# Designing a minibinder against a Methylobacterium cupin

The target is a cupin domain-containing protein from Methylobacterium.

Target sequence: MNVLDHARQDVEAWREGVDTRMRVSALTNAHQLCIFEQFCAPGLGAPVHIHAVEEVLEVMEGQAEITLGDESRVVTADQSVVIPAGMRHGFRNIGTGILKVRATLAAAIFEASYDGRGEVSRRYTPP

Starting minibinder: GKEEVIKAVEDFVEYFKENGTVTREQVDEKIAELEELAKDSAYQKRKVAQAKALAGKTDDANLIMLFLRGAGDAVKYH

Here is the predicted structure of the unmutated complex.
């Protein structure tokens, strides 16, 4: 049994004002899921994007405006949104402190296509 | 089988990168190839079917590649 100590895992700059910790992925011997956290400064988060897989996006601390398709909702601590595969979504920190979210993707790596530009981000692939 | 599914997806992604476009006919032909390559694995069949459904909902070639590559990744890391 390999126990992951998340407190010892790196937090990396993802984009301006957004840091990420990849908690579980193909790099830590997951085969079907990845789990990561993001720490977002006020006003910041994720621009609109699509995953090829289902996502659960949970707010751990703070207040987010989460957009799914044409709908937006305020989501707060201990609440989650299921994001269907292929659906446009994003979020931003609408609070005054750090927004902490935890995301689970139904894929062992991170992949995303950001809104309409053809750029695909693929991260945490094993060598 | 697994290796053939992965290679067929990556070859199509490379084709798209080199040519800048794909036709619906090319997408349909590639999906049919993936279905045949995946036919003896319930897991691989399910991942190809999921990608087929998503790719059928859009004409955006970049999204089509995202969905097909998603199936390839699922097979690769399974």
């Amino acid at each position: 049994m390999n126990v992951l100590d998340h407190a010892r895992q790196d937090v990396e700059a993802w984009r301006e004002g957004v840091d990420t910790r990849m908690r579980v992925s193909a790099l830590t011997n997951a085969h079907q899921l990845c789990i990561f956290e993001q720490f977002c400064a006020p006003g910041l988060g994720a621009p609109v994007h699509i995953h090829a897989v289902e996502e659960v996006l949970e707010v751990m601390e703070g207040q987010a405006e989460i957009t799914l398709g044409d709908e937006s909702r305020v989501v707060t601590a201990d609440q989650s949104v299921v994001i269907p595969a292929g659906m446009r979504h994003g979020f931003r920190n609408i609070g005054t402190g750090i927004l902490k979210v935890r995301a689970t993707l139904a894929a062992a790596i991170f992949e995303a296509s950001y809104d309409g530009r053809g750029e695909v981000s693929r991260r945490y692939t094993p060598p | 089988g697994k290796e053939e599914v992965i290679k067929a997806v990556e070859d199509f992604v490379e084709y798209f990168k080199e040519n800048g476009t794909v036709t619906r006919e090319q997408v349909d032909e590639k999906i049919a190839e993936l279905e045949e390559l995946a036919k003896d694995s319930a897991y691989q069949k399910r991942k190809v079917a999921q990608a087929k459904a998503l790719a059928g909902k859009t004409d955006d070639a970049n999204l089509i590649m995202l969905f097909l590559r998603g199936a390839g990744d699922a097979v690769k890391y399974h």

All structures and binding effects described here are computed predictions, and none comes from a laboratory measurement.

## Helix 1 and the patch around target Ala85 and Gly86

The first mutant carries Ile6Leu in binder helix 1, where Ile6 makes no steady contact with the target. The predicted effect on target engagement is a large reduction relative to the starting design, which remains the baseline. Leu6 also lacks a steady contact, although binder Leu66 now packs against target Glu111 and binder Arg69 forms a salt bridge to it. These gains do not explain the loss. Moving the side chain's branch point may disturb the binder's own packing.

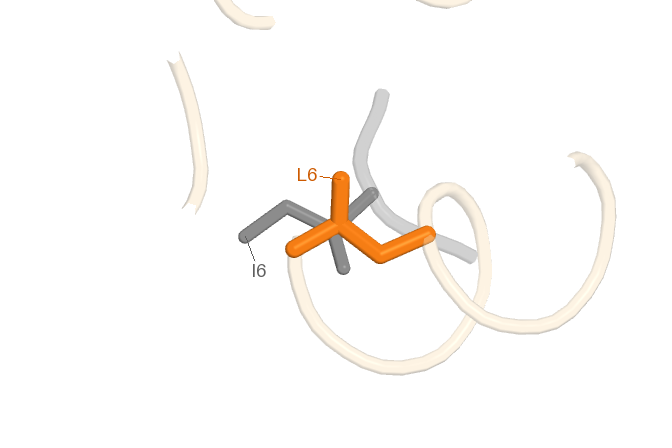
Ile6Leu is shown with the old side chain gray and the new one orange; target residues, blue in close-ups, are too distant to appear here. These views use one predicted model apiece and draw its polar contacts as dashes; the text follows the consensus of the predictions, so the two can differ.

Phe67Leu replaces a ring in binder helix 4 that rests against target Ile50, Ala52 and Gly86. For this mutant, predicted affinity declines sharply, and Phe67 stays. The binder can no longer be placed on the target with confidence. Leucine is still hydrophobic, so the size or flat shape of the ring probably matters.

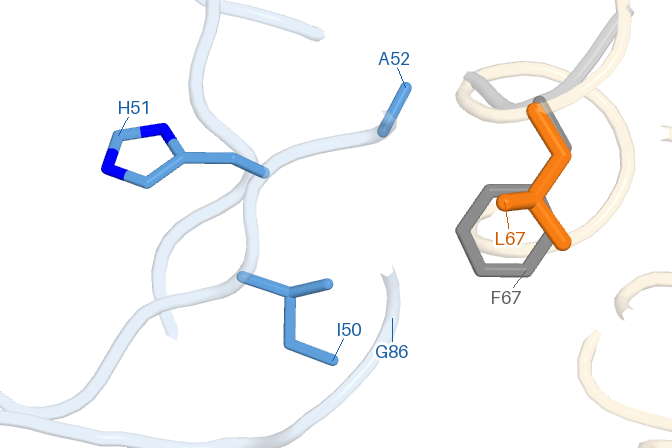
Phe67Leu is shown with target Ile50, His51, Ala52 and Gly86.

Leu54Glu changes a residue in binder helix 3 that packs against target Ala85. Following this edit, the modelled complex shows impaired binding, so Leu54 is kept. Glu54 only grazes Ala85. Elsewhere, binder Lys47 gains a hydrogen bond to the backbone of target Ala106, and binder Asp73 comes near the similarly charged target Glu111. The likely cost is trading a nonpolar contact for a carboxylate that alanine's methyl group cannot satisfy.

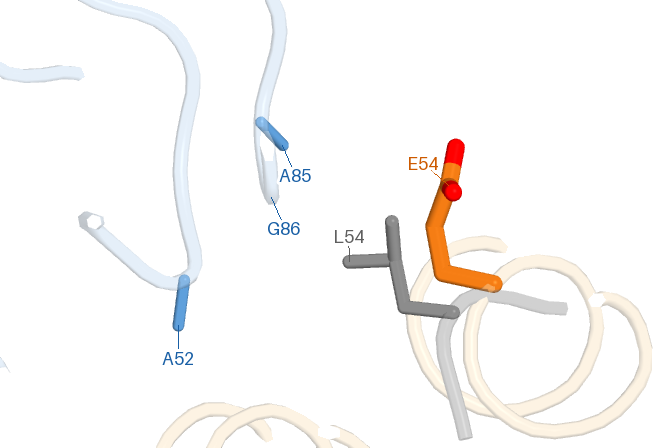
Leu54Glu is shown with target Ala52, Ala85 and Gly86.

## The pocket between target Ala52 and Val120

Leu66Phe alters a residue in binder helix 4 that touches target Ile50, Ala52, Ser113 and Val120. Under this edit, the interface is predicted to become stronger, and the mutant becomes the baseline. Phe66 keeps those partners and adds target His51, Glu111 and Ala112. The broader ring appears to fill more of the space between the target loop at 50–52 and the strand at 111–113.

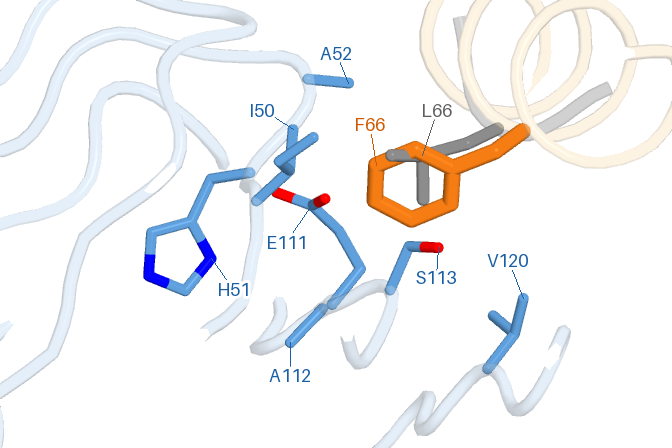
Leu66Phe is shown with target Ile50 to Ala52, Glu111 to Ser113, and Val120.

Phe66Thr puts a small polar side chain in place of the ring spanning that loop and strand. Predicted engagement is greatly reduced relative to the baseline, and the edit is dropped. Thr66 reaches only target Ile50 and Ala52. Binder Leu63 and Phe67 leave target Ile50 and pick up target Gly86 and Ala85, respectively, while binder Asp73 loses target Ile109. An underfilled pocket seems to let the helix shift.

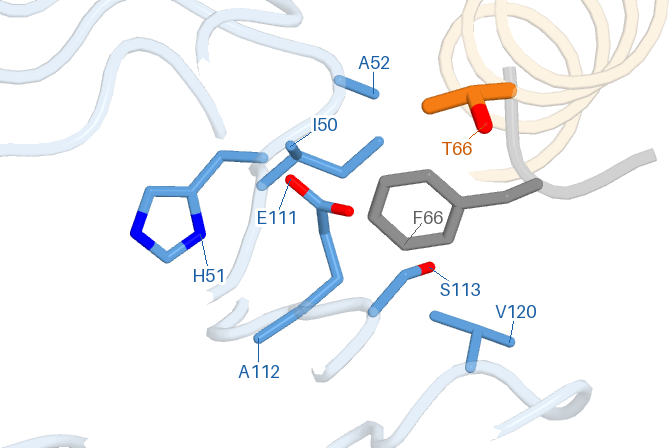
Phe66Thr is shown with target Ile50 to Ala52, Glu111 to Ser113, and Val120.

Phe66Tyr adds a hydroxyl to the same ring between loop and strand. For this mutant, computed affinity declines steeply, and the baseline stands. Tyr66 retains the ring's packing partners and makes hydrogen bonds to the target backbone at Ile50, Ala52, Glu111 and Ala112, while binder Tyr77 loses target Thr125. The contacts alone do not explain so large a drop. Perhaps the new bonds fail to repay the cost of stripping water from the hydroxyl and fitting it into a tight space.

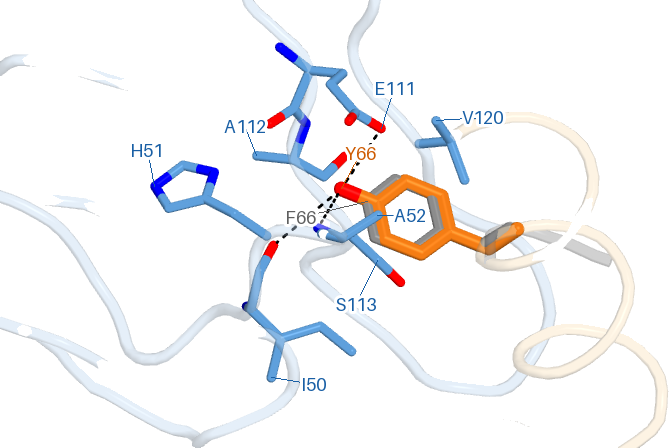
Phe66Tyr is shown with target Ile50 to Ala52, Glu111 to Ser113, and Val120.

Phe66Trp swaps the phenyl ring in this pocket for a larger indole. Following the edit, the complex is predicted to show severely impaired binding, so Phe66 is retained. No reliable binding arrangement emerges. A plausible reading is that the pocket cannot accommodate the fused rings.

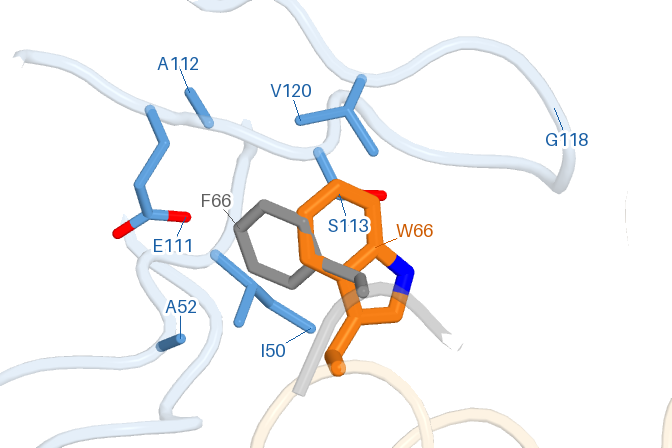
Phe66Trp is shown with target Ile50, Ala52, Glu111 to Ser113, Gly118 and Val120.

## The edges near target Pro126 and Ala85

Tyr77Leu lies at the end of binder helix 4, where tyrosine packs against target Ile109, Thr125 and Pro126 and makes a backbone hydrogen bond to target His31. Under this edit, the interface is expected to become weaker, and Tyr77 stays. Leu77 preserves the hydrogen bond but packs only against Pro126, and binder His78 loses its own backbone bond to His31. Leucine probably covers too little of this surface to steady the binder's tip.

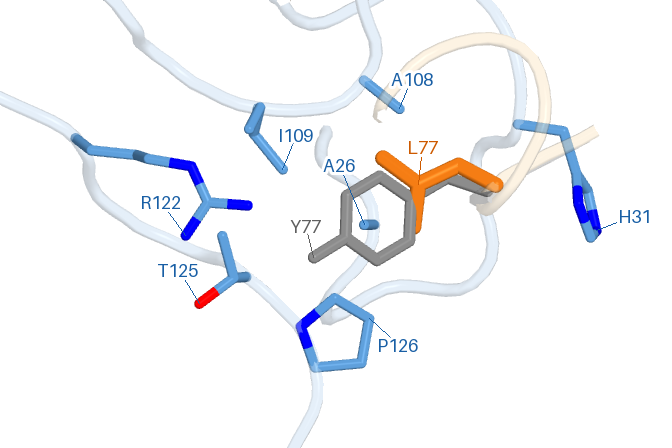
Tyr77Leu is shown with target residues including His31, Ile109, Thr125 and Pro126.

Leu54Met returns to binder helix 3, where the baseline's leucine now contacts target Ala52 as well as Ala85. The predicted effect is a large reduction in engagement, and the edit is discarded. Met54 touches the same alanines, so the contacts offer no explanation. The branched, less flexible leucine may simply fit better.

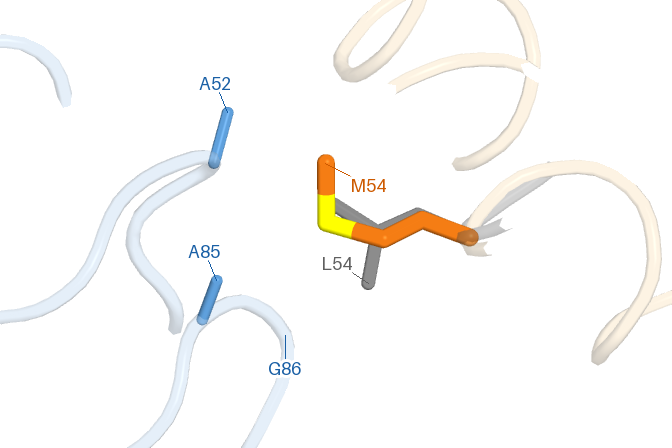
Leu54Met is shown with target Ala52, Ala85 and Gly86.

## The middle of helix 4, facing target Glu111

Gly70Ala adds a methyl group to binder helix 4 at a point that only brushes target Ala52. For this mutant, predicted affinity improves, and Ala70 joins Phe66 in the baseline. Ala70 makes only glancing contact with target Ala52 and Glu111. Binder Asp73 gains packing against Glu111, while Phe66 loses target Ile50. With so little direct contact, the benefit may come from alanine's greater helix propensity or a subtle reseating of the helix.

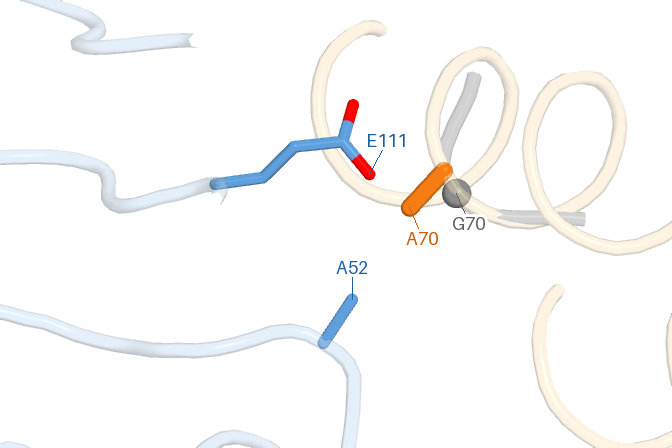
Gly70Ala is shown with target Ala52 and Glu111.

Ala70Phe places a ring where that methyl skims target Ala52 and Glu111. Following this edit, the modelled complex shows greatly impaired binding, and Ala70 is kept. Phe70 packs against target Ala52, Val53, Ala107 and Glu111, but binder Tyr77 loses its backbone hydrogen bond to target His31. The extra bulk may lever the end of the helix out of position.

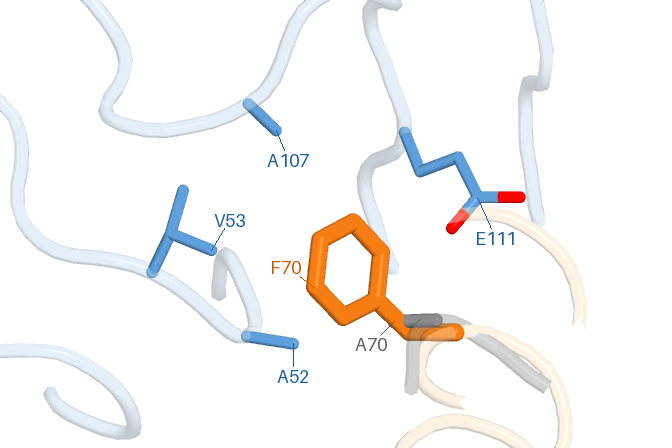
Ala70Phe is shown with target Ala52, Val53, Ala107 and Glu111.

Phe66Leu restores the binder's original residue, now alongside Ala70, removing a ring that touches target His51, Ala52, Glu111, Ala112, Ser113 and Val120. Under this edit, the predicted interface becomes weaker, so Phe66 remains. Leu66 contacts only target Ile50, Ala52 and Glu111. Binder Arg69 moves from target Arg122 to a salt bridge with Glu111, and binder Tyr77 gains target Ala26, but binder Leu54 and Asp73 lose their packing with Ala52 and Glu111, respectively. The fuller fit of phenylalanine seems to help with either glycine or alanine at position 70.

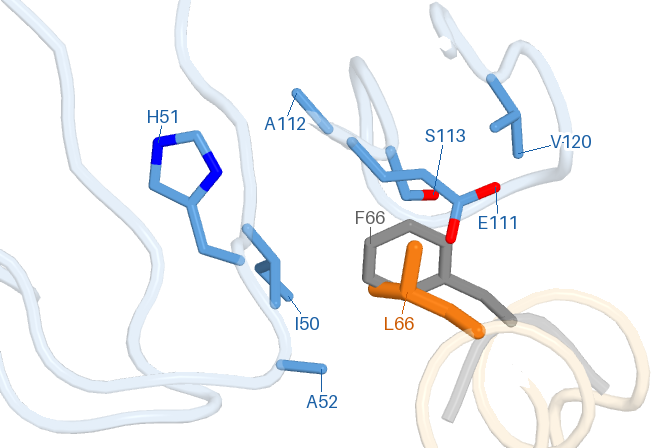
Phe66Leu is shown with target Ile50 to Ala52, Glu111 to Ser113, and Val120.

## The flanks at target Ile50 and Arg122

Leu63Phe enlarges a residue in binder helix 4 that leans on target Ile50. Computed engagement is much reduced relative to the baseline, and Leu63 stays. Phe63 touches target Ile50 and Ser113, and binder Phe66 regains Ile50. These added contacts do not account for the result, though a second ring one turn from Phe66 might disturb its seating.

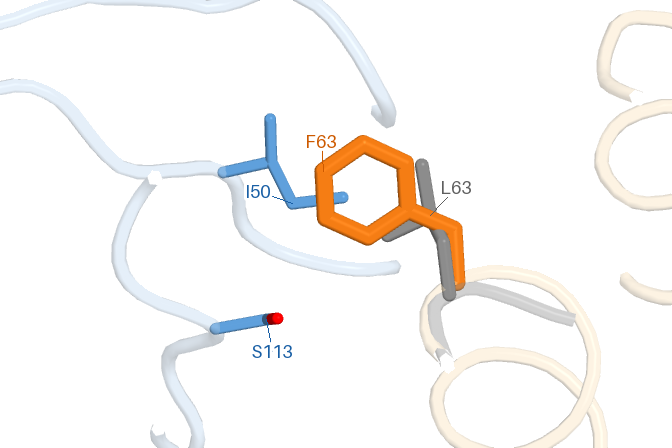
Leu63Phe is shown with target Ile50 and Ser113.

Arg69Ser shortens a side chain in binder helix 4 that lies against target Arg122, positive charge beside positive charge. For this mutant, predicted affinity holds about steady, and the baseline keeps Arg69. Ser69 has no persistent target contact. Lost packing and relieved repulsion may cancel, or the position may contribute little.

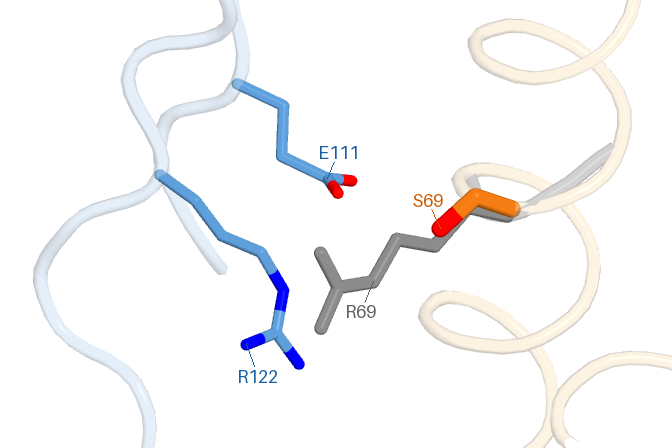
Arg69Ser is shown with target Glu111 and Arg122.

Phe67Pro replaces the binder ring that covers target Ile50, Ala52 and Gly86. Following this edit, predicted binding is severely impaired, and the baseline is unchanged. The mutant has no dependable placement on the target. Proline removes the aromatic surface and lacks the amide hydrogen needed for a helical hydrogen bond, so it probably distorts helix 4 as well.

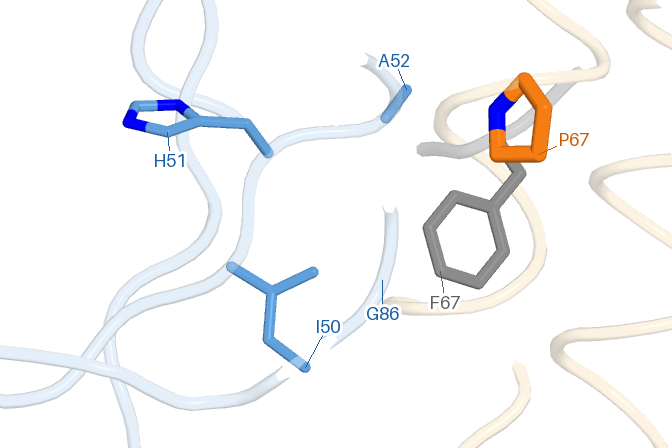
Phe67Pro is shown with target Ile50, His51, Ala52 and Gly86.

Phe67Asn substitutes a small polar amide for the same ring over target Ile50, Ala52 and Gly86. Under this edit, the interface is predicted to become far weaker, and Phe67 is retained. Asn67 scarcely reaches Ala52. Together with the leucine and proline mutants, this suggests that the patch needs a broad nonpolar partner.

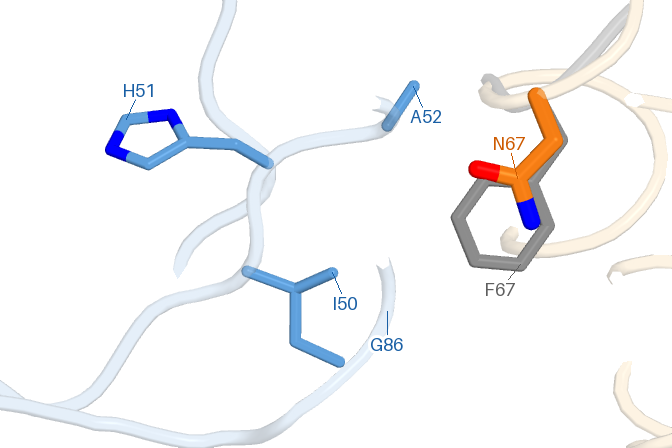
Phe67Asn is shown with target Ile50, His51, Ala52 and Gly86.

## The interface as a whole

The best design carries Leu66Phe and Gly70Ala. It is predicted to bind far better than the starting design, and its interface is modelled with confidence.

Final sequence: GKEEVIKAVEDFVEYFKENGTVTREQVDEKIAELEELAKDSAYQKRKVAQAKALAGKTDDANLIMFFLRAAGDAVKYH

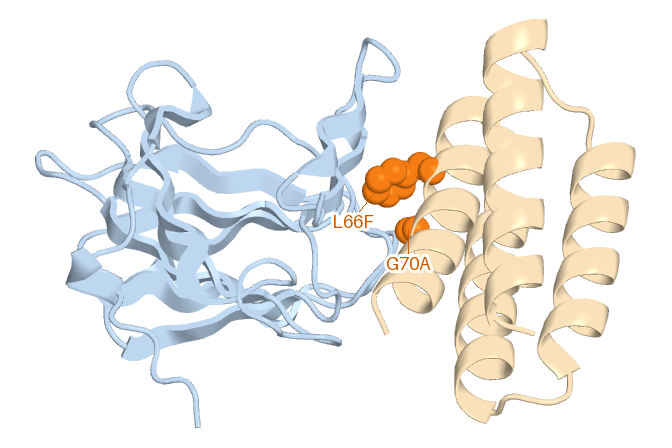
The final complex is shown with the target pale blue, the binder pale orange, and the side chains from Leu66Phe and Gly70Ala as orange spheres.

The predictions favor an interface carried by binder helix 4, with phenylalanine at both 66 and 67. Phe66 fills the pocket formed by target His51, Ala52, Glu111 to Ser113, and Val120, while Phe67 covers target Ile50, Ala52 and Gly86. Beside these rings, the binder fares best with a small alanine at 70 and with leucine at 54 and 63. At its tip, tyrosine is preferred to leucine at 77, against target Ile109, Thr125 and Pro126. Binder position 69 accepts arginine or serine. Binder Asp73 forms a salt bridge with target Arg122, but no mutant tests its importance.

The predictions argue against smaller, larger or hydroxyl-bearing replacements for binder Phe66, loss of the ring at 67, and extra rings at 63 or 70. They also disfavor glutamate at 54, and even the conservative edits Leu54Met and Ile6Leu. On this target, a close match of size and shape appears to matter more than simply adding contacts.